# Mutants of a helical minibinder against the DjlA N-terminal domain

The target is the N-terminal domain of the co-chaperone DjlA from Robiginitomaculum sp.

Target sequence: MQMFDRLRRLFVPASKLDPANDRNDARVCSIALLVEAALSDGIYADIEQEKILDVIEQSFELKGEAAALLLDQAEERAEMAVDHYSFTRSIKKYMPKAERIGLIGHLWDVTFADGEESPFEDAFIRRVAALLAVTDHERAEAKRAAQSRSDTP

Starting binder, the first parent: SIYIEEYEILKEAVEELLEIAKELKKLKDEGKPKSYIEENKAMLEFFFDLLKERTKLLEETNKNGYVSERQFRGLYDGIKEIEERIKQL

A model of the two together, with the target as the first chain:
Amino acid sequence: MQMFDRLRRLFVPASKLDPANDRNDARVCSIALLVEAALSDGIYADIEQEKILDVIEQSFELKGEAAALLLDQAEERAEMAVDHYSFTRSIKKYMPKAERIGLIGHLWDVTFADGEESPFEDAFIRRVAALLAVTDHERAEAKRAAQSRSDTP
Amino acid sequence: SIYIEEYEILKEAVEELLEIAKELKKLKDEGKPKSYIEENKAMLEFFFDLLKERTKLLEETNKNGYVSERQFRGLYDGIKEIEERIKQL
């Protein structure tokens, strides 16, 4: 959308004055991890982007331009990242454990969207789970739930 | 300061929203499809709502006066103009 490109760039950074900023930052960081998972094989496919938008709409109850703006914020954050530790620190600090387990499931949802699972993606998600204090049991259950979602409509 | 940074963002957003509102009016007058105008109007309204929300937040948090009353008047005058132009679409 060429007409709105400049406005989008102005609003991609969340307001630093928002009192919910830490919670919003954790939200952006969680989506940035989904973007990183989608990029793990070097190709950011449209099917994976669509899945990430689905996660945003379902998990954060956002639609349309609000969801697109959050995704743009997360993509910018992922491009600028040096490592994943800053993302996981924010998520662990401000996101409840149930939501962190849900995020692990969503990392698998994105991985399964293009039908390809690799050892690199499994290793990445195990590393993220450890950093988010998600147990091996919780991670395995989240993977099974994601596999079930991938196997049905 | 983070207050001045936010003000500069909002000032630029006012300018961009005004320019887009003017362009949409021009395109509507040139006979562009109604669906195209309505889609872009909805997007304009979305960003206008963001501008209003963040301007209010800036004003509420500006306890130390880093952003002046004159600067806020400028923002709110711009907001009023954007609103009037959207009504013409």

Every structure and every effect on binding described here is computed by a prediction model, and none has been confirmed by experiment.

## 1. Position 51, L to F

Problem: Position 51 lies in helix 2 of the binder. Predict the direction in which the substitution L to F at position 51 shifts affinity for the target.

Solution: Neither direction; affinity is predicted to stay about the same. In the parent, the binder's L51 only grazes the target's F11. In the mutant, F51 makes fuller contact with that same residue. The likely reason for so little change is that the larger ring adds to a greasy contact at F11 that other binder residues, such as A13 and L50, already supply. The parent is kept.

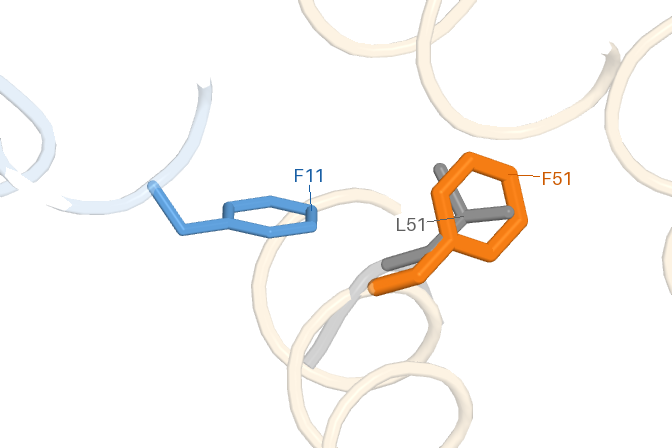
Close-up of L to F at position 51, with the old side chain in gray, the new one in orange and the target's F11 in blue. Dashes in these pictures mark polar contacts in a single prediction; some don't hold up in repeat predictions, and the text doesn't count them.

## 2. Position 2, I to F

Problem: Position 2 is at the start of the binder's helix 1. In the computational model, does the substitution I to F at position 2 tighten or loosen the complex with the target?

Solution: Neither; the modelled complex is about as tight as before. The binder's I2 rests against the target's L17, whereas F2 rests against the neighboring K16. One contact is exchanged for another, which may be why the prediction hardly moves. The parent is kept.

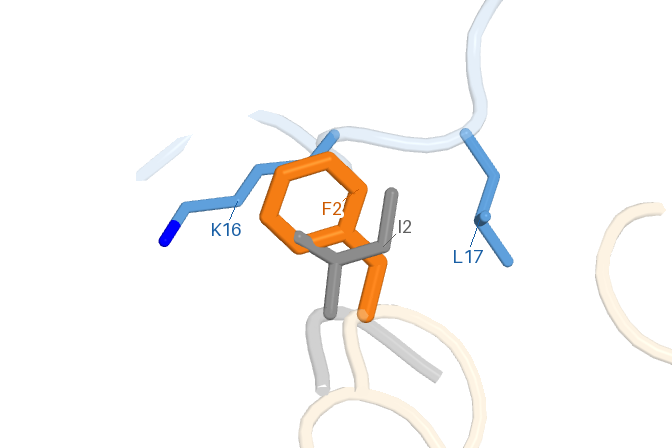
Close-up of I to F at position 2, with the target's K16 and L17.

## 3. Position 27, L to Y

Problem: Position 27 is near the end of the binder's helix 1. A colleague thinks that the mutant with L to Y at position 27 binds the target more poorly than the parent. Is that likely?

Solution: No; binding is predicted to be comparable. The parent's L27 has only a marginal contact with the target's M3, and Y27 packs against it properly. The binder's F47 also picks up a contact with the target's E65. These additions bring no predicted gain, and the contacts alone don't explain why. The parent is kept.

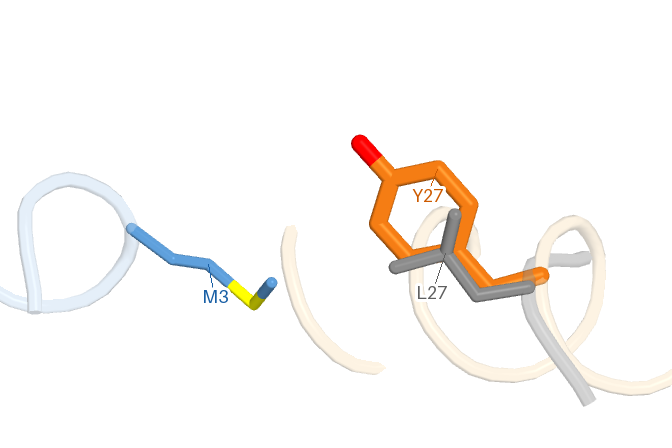
Close-up of L to Y at position 27, with the target's M3.

## 4. Position 17, L to K

Problem: Position 17 is in the middle of the binder's helix 1. Predict the direction in which the substitution L to K at position 17 shifts affinity for the target.

Solution: Downward; affinity is predicted to drop. In the parent, the binder's L17 packs against the target's L7, one greasy side chain on another. The model can't place K17 with confidence, so its new contacts are unknown. The probable cause is that a charged side chain is a poor partner for the hydrophobic L7. The parent is kept.

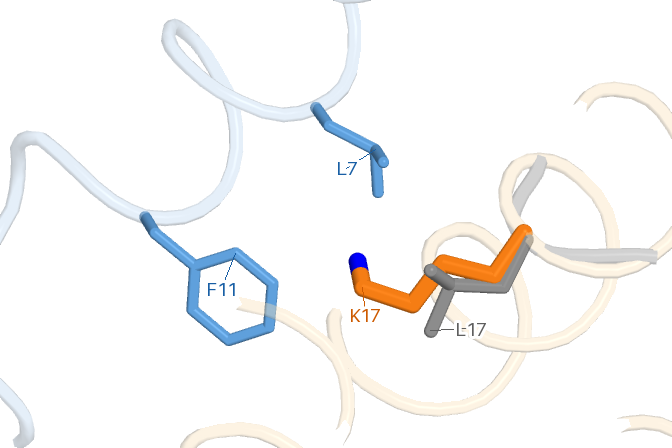
Close-up of L to K at position 17, laid onto the earlier design's pose, with the target's L7 and F11.

## 5. Position 20, I to Y

Problem: Position 20 is in helix 1 of the binder, one turn beyond position 17. In the computational model, does the substitution I to Y at position 20 tighten or loosen the complex with the target?

Solution: Neither; the modelled complex is about as tight as before. The binder's I20 packs against the target's M3, F4 and L7. Y20 keeps all three contacts, and its side chain adds a hydrogen bond to the backbone of M3. Meanwhile the binder's L24 loses its own contact with M3. The gain and the loss may roughly cancel. The parent is kept.

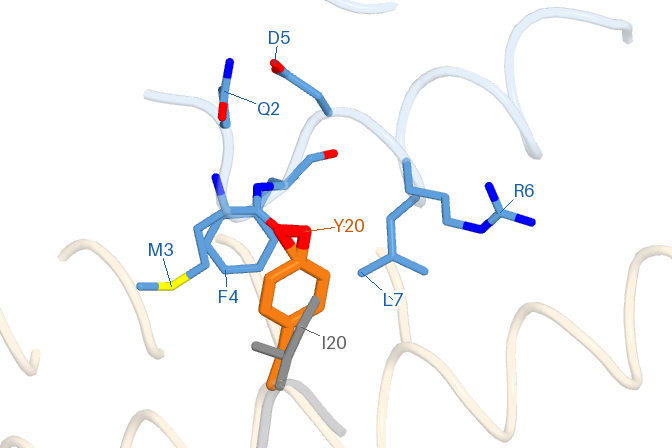
Close-up of I to Y at position 20, with the target's residues from Q2 to L7.

## 6. Position 62, N to D

Problem: Position 62 is in the loop after the binder's helix 2. A colleague expects the mutant with N to D at position 62 to bind the target more poorly than the parent. Do you agree?

Solution: No; binding is predicted to be comparable. Neither N62 nor D62 has a steady contact with the target, so the added negative charge probably has little there to act on. The only change at the interface is elsewhere, where the binder's E12 packs more closely on the target's R6, with no predicted benefit. The parent is kept.

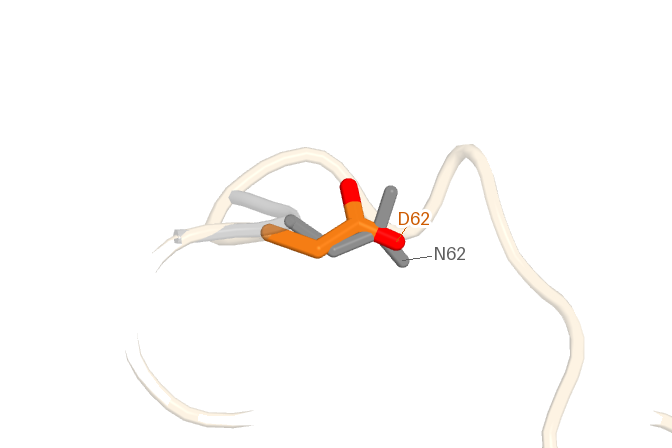
Close-up of N to D at position 62, where no target residue is close enough to be drawn.

## 7. Position 16, E to M

Problem: Position 16 is in the middle of the binder's helix 1. Predict the direction in which the substitution E to M at position 16 shifts affinity for the target.

Solution: Neither direction; affinity is predicted to stay about the same. The parent's E16 forms a salt bridge with the target's R6 and packs against R6 and L7. M16 cannot form that salt bridge, and the model doesn't settle on a confident position for it. Since removing the charge costs nothing in the prediction, the salt bridge probably contributes little overall; the binder's E12 also pairs with R6. The parent is kept.

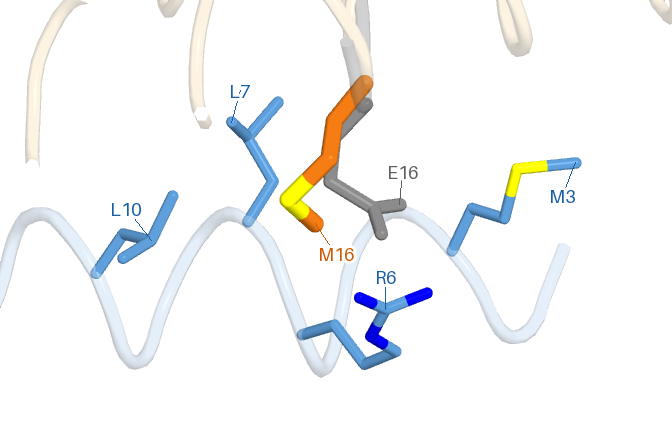
Close-up of E to M at position 16, with the target's M3, R6, L7 and L10.

## 8. Position 47, F to Y

Problem: Position 47 is in the middle of the binder's helix 2. In the computational model, does the substitution F to Y at position 47 tighten or loosen the complex with the target?

Solution: It tightens the complex, by a clear margin in the prediction. The binder's F47 packs against the target's F4, L7, R8 and F11. Y47 keeps all of these, adds packing on E65, and forms hydrogen bonds with R8 and E65. The binder's E16 loses its contact with L7. The likely advantage is that tyrosine keeps the aromatic ring and adds a hydroxyl where polar partners are in reach. This mutant becomes the parent.

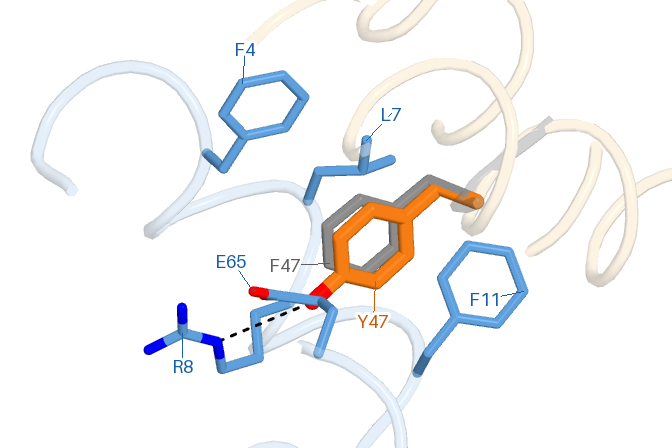
Close-up of F to Y at position 47, with the target's F4, L7, R8, F11 and E65.

## 9. Position 58, L to K

Problem: Position 58 is near the end of the binder's helix 2. A colleague thinks that the mutant with L to K at position 58 binds the target more poorly than the parent, which now carries Y47. Is your colleague right?

Solution: Probably yes; the mutant is predicted to bind more weakly. The parent's L58 packs against the target's L17, and K58 has no confident position in the model. A charged side chain probably makes a poor replacement for a greasy one facing leucine, and the target's K16, also positive, is next in sequence. The parent with Y47 is kept.

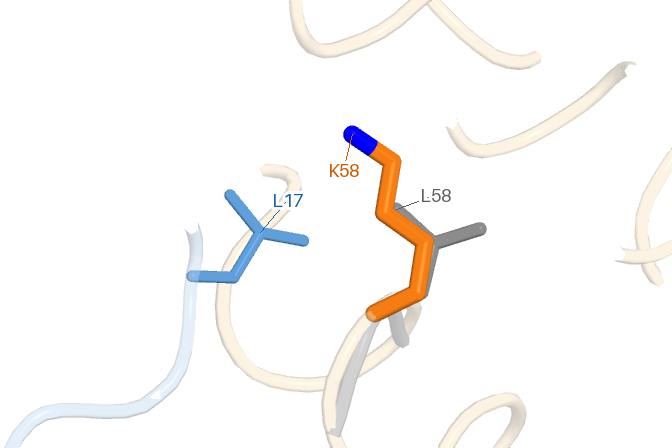
Close-up of L to K at position 58, laid onto the earlier design's pose, with the target's L17.

## 10. Position 16, E to W

Problem: Position 16 comes up again, this time with Y47 in the parent. Predict the direction in which the substitution E to W at position 16 shifts affinity for the target.

Solution: Upward; affinity is predicted to rise clearly. The parent's E16 packs on the target's R6 and forms a salt bridge with it. W16 gives up the salt bridge but packs on both R6 and M3. Nearby, the binder's E23 gains contacts with the target's M1 and M3, and N40 gains one with M1. A plausible reason is that the broad aromatic ring covers more of the target than glutamate does, and can stack on arginine. This mutant becomes the parent.

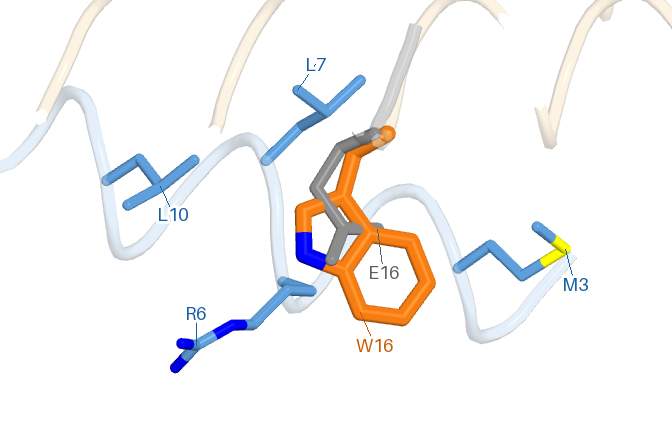
Close-up of E to W at position 16, with the target's M3, R6, L7 and L10.

## 11. Position 43, M to N

Problem: Position 43 is in the binder's helix 2, one turn before position 47. In the computational model, does the substitution M to N at position 43 tighten or loosen the complex with the target?

Solution: It tightens the complex, and the predicted gain is large. Both M43 and N43 pack against the target's F4 and E65, but the side chain of N43 adds a hydrogen bond to the backbone of E65. The binder's N40 gains a contact with the target's M3, while W16 loses M3 and E23 loses both M1 and M3. The new hydrogen bond is the likeliest source of the gain, as a small polar side chain suits this spot beside E65. This mutant becomes the parent.

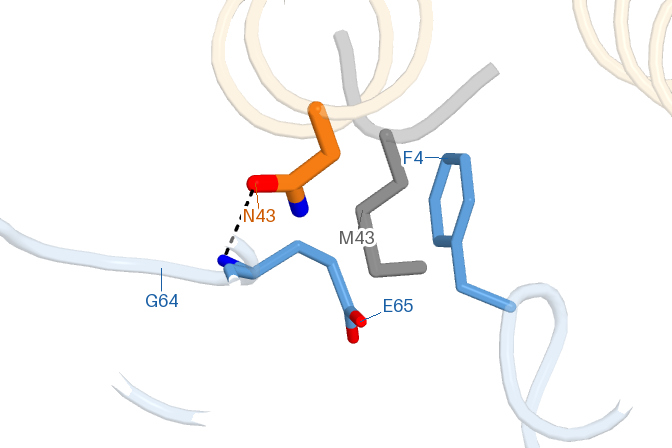
Close-up of M to N at position 43, with the target's F4, G64 and E65.

## 12. Position 6, E to Y

Problem: Position 6 is in the first turns of the binder's helix 1. A colleague believes that the mutant with E to Y at position 6 binds the target more poorly than the parent, which now carries Y47, W16 and N43. What is your opinion?

Solution: Your colleague is probably right; binding is predicted to weaken. The parent's E6 forms a hydrogen bond with the target's S15 and packs on L17. Y6 keeps only the packing. Elsewhere, the binder's R54 loses its hydrogen bond to the backbone of the target's P13, and N40 loses M3. Lost polar contacts probably account for the drop. The parent is kept.

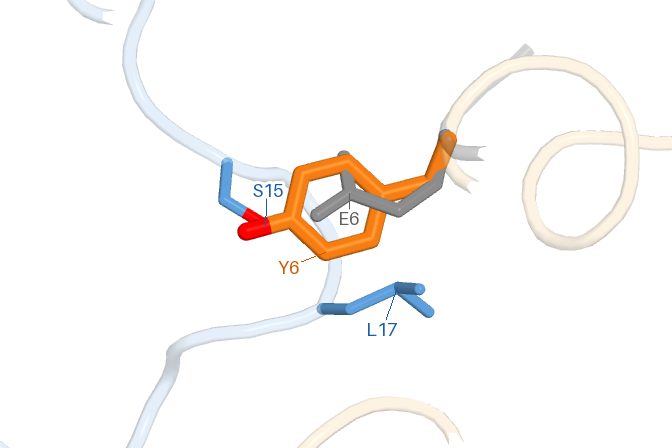
Close-up of E to Y at position 6, with the target's S15 and L17.

## 13. Position 17, L to M

Problem: Position 17, in helix 1, is tested with a second replacement. Predict the direction in which the substitution L to M at position 17 shifts affinity for the target.

Solution: Neither direction; affinity is predicted to stay about the same. The binder's L17 packs on the target's L7, and M17 packs on L7 and F11. Methionine is also uncharged and greasy, which probably explains why it is tolerated here when lysine is not. The extra contact brings no predicted gain. The parent is kept.

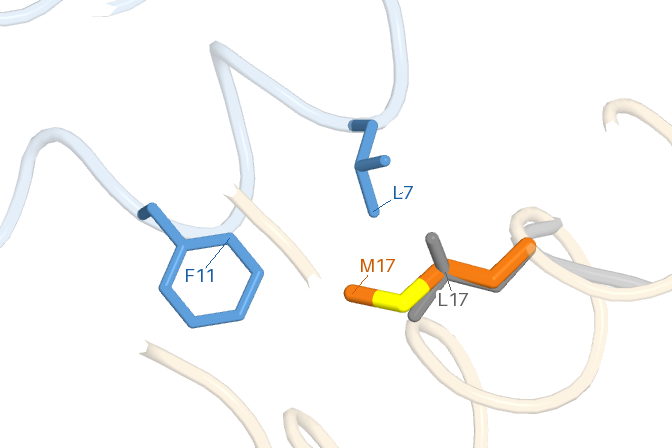
Close-up of L to M at position 17, with the target's L7 and F11.

## 14. Position 29, D to E

Problem: Position 29 is close to the end of the binder's helix 1. In the computational model, does the substitution D to E at position 29 tighten or loosen the complex with the target?

Solution: Neither; the modelled complex is about as tight as before. D29 has no steady contact with the target, and nor does E29. The charge is the same and the side chain only slightly longer, so little change is to be expected. The parent is kept.

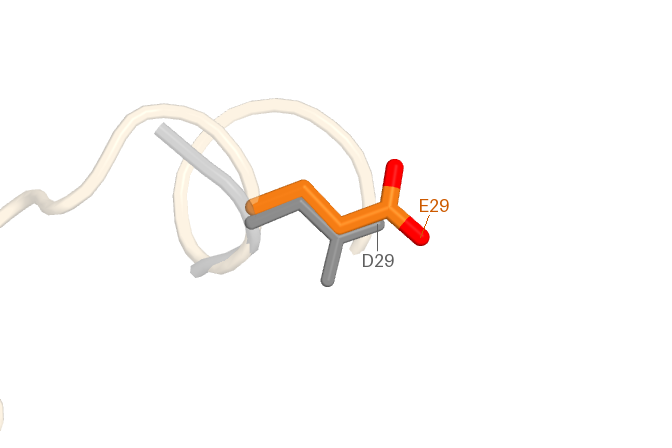
Close-up of D to E at position 29, where no target residue is close enough to be drawn.

## 15. Position 43, N to E

Problem: Position 43, in helix 2, is also tested again. A colleague thinks that the mutant with N to E at position 43 binds the target more poorly than the parent. Is that likely?

Solution: Yes; binding is predicted to be far weaker. E43 still packs on the target's F4 and E65, but the hydrogen bond to the backbone of E65 is gone, and two negative charges now sit close together. The binder's Y47 also loses its packing and hydrogen bond with E65, and N40 loses M3. Repulsion between the like charges is the probable cause. The parent is kept.

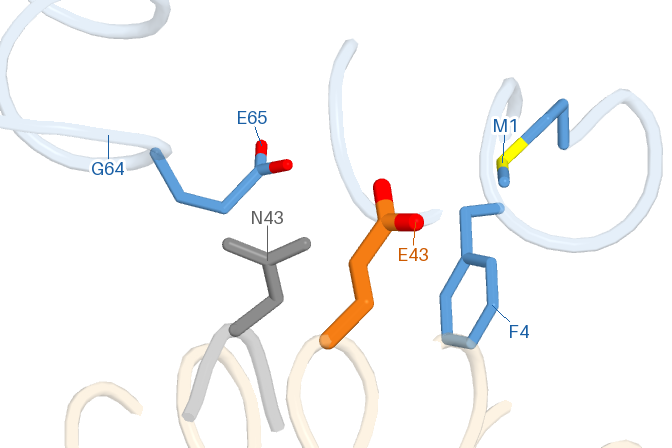
Close-up of N to E at position 43, with the target's M1, F4, G64 and E65.

## The final design and what the target wants

The overall best is the parent carrying Y47, W16 and N43, with predicted binding far stronger than that of the starting binder.

Final binder: SIYIEEYEILKEAVEWLLEIAKELKKLKDEGKPKSYIEENKANLEFYFDLLKERTKLLEETNKNGYVSERQFRGLYDGIKEIEERIKQL

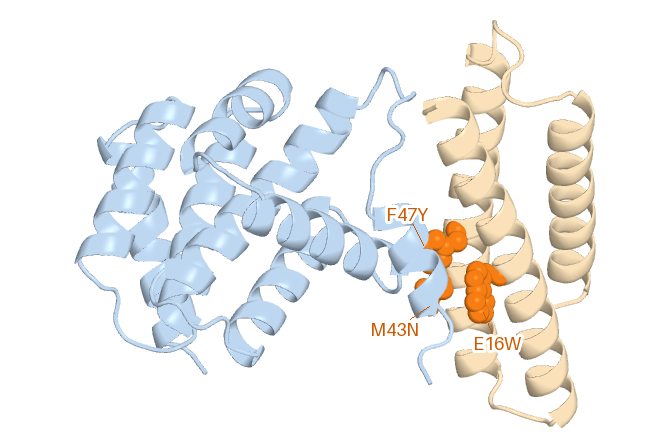
The whole final complex, with the target in pale blue, the binder in pale orange, and the side chains that differ from the start as orange spheres.

The predictions favor a greasy core. The binder's positions 17, 20 and 58 face hydrophobic target residues, chiefly L7, F4 and L17. Lysine is predicted to hurt at 17 and 58, while methionine at 17 and tyrosine at 20 are tolerated.

Around that core, the chemistry has to match its neighbors. Position 47 favors a tyrosine, which packs on the target's F4, L7, R8 and F11 and can also bond with E65. Position 43 favors a small, neutral polar side chain that reaches the backbone of E65; a negative charge there should be avoided. Position 16 favors a broad aromatic over R6, though methionine was tried only before Y47 was present, so the two replacements aren't strictly comparable. Position 6 is better left as glutamate, near S15, than changed to tyrosine.

Extra contact alone is a weak guide: larger side chains at positions 27 and 51 touch more of the target with no predicted gain. Substitutions at positions 29 and 62, away from the target, are predicted to matter little.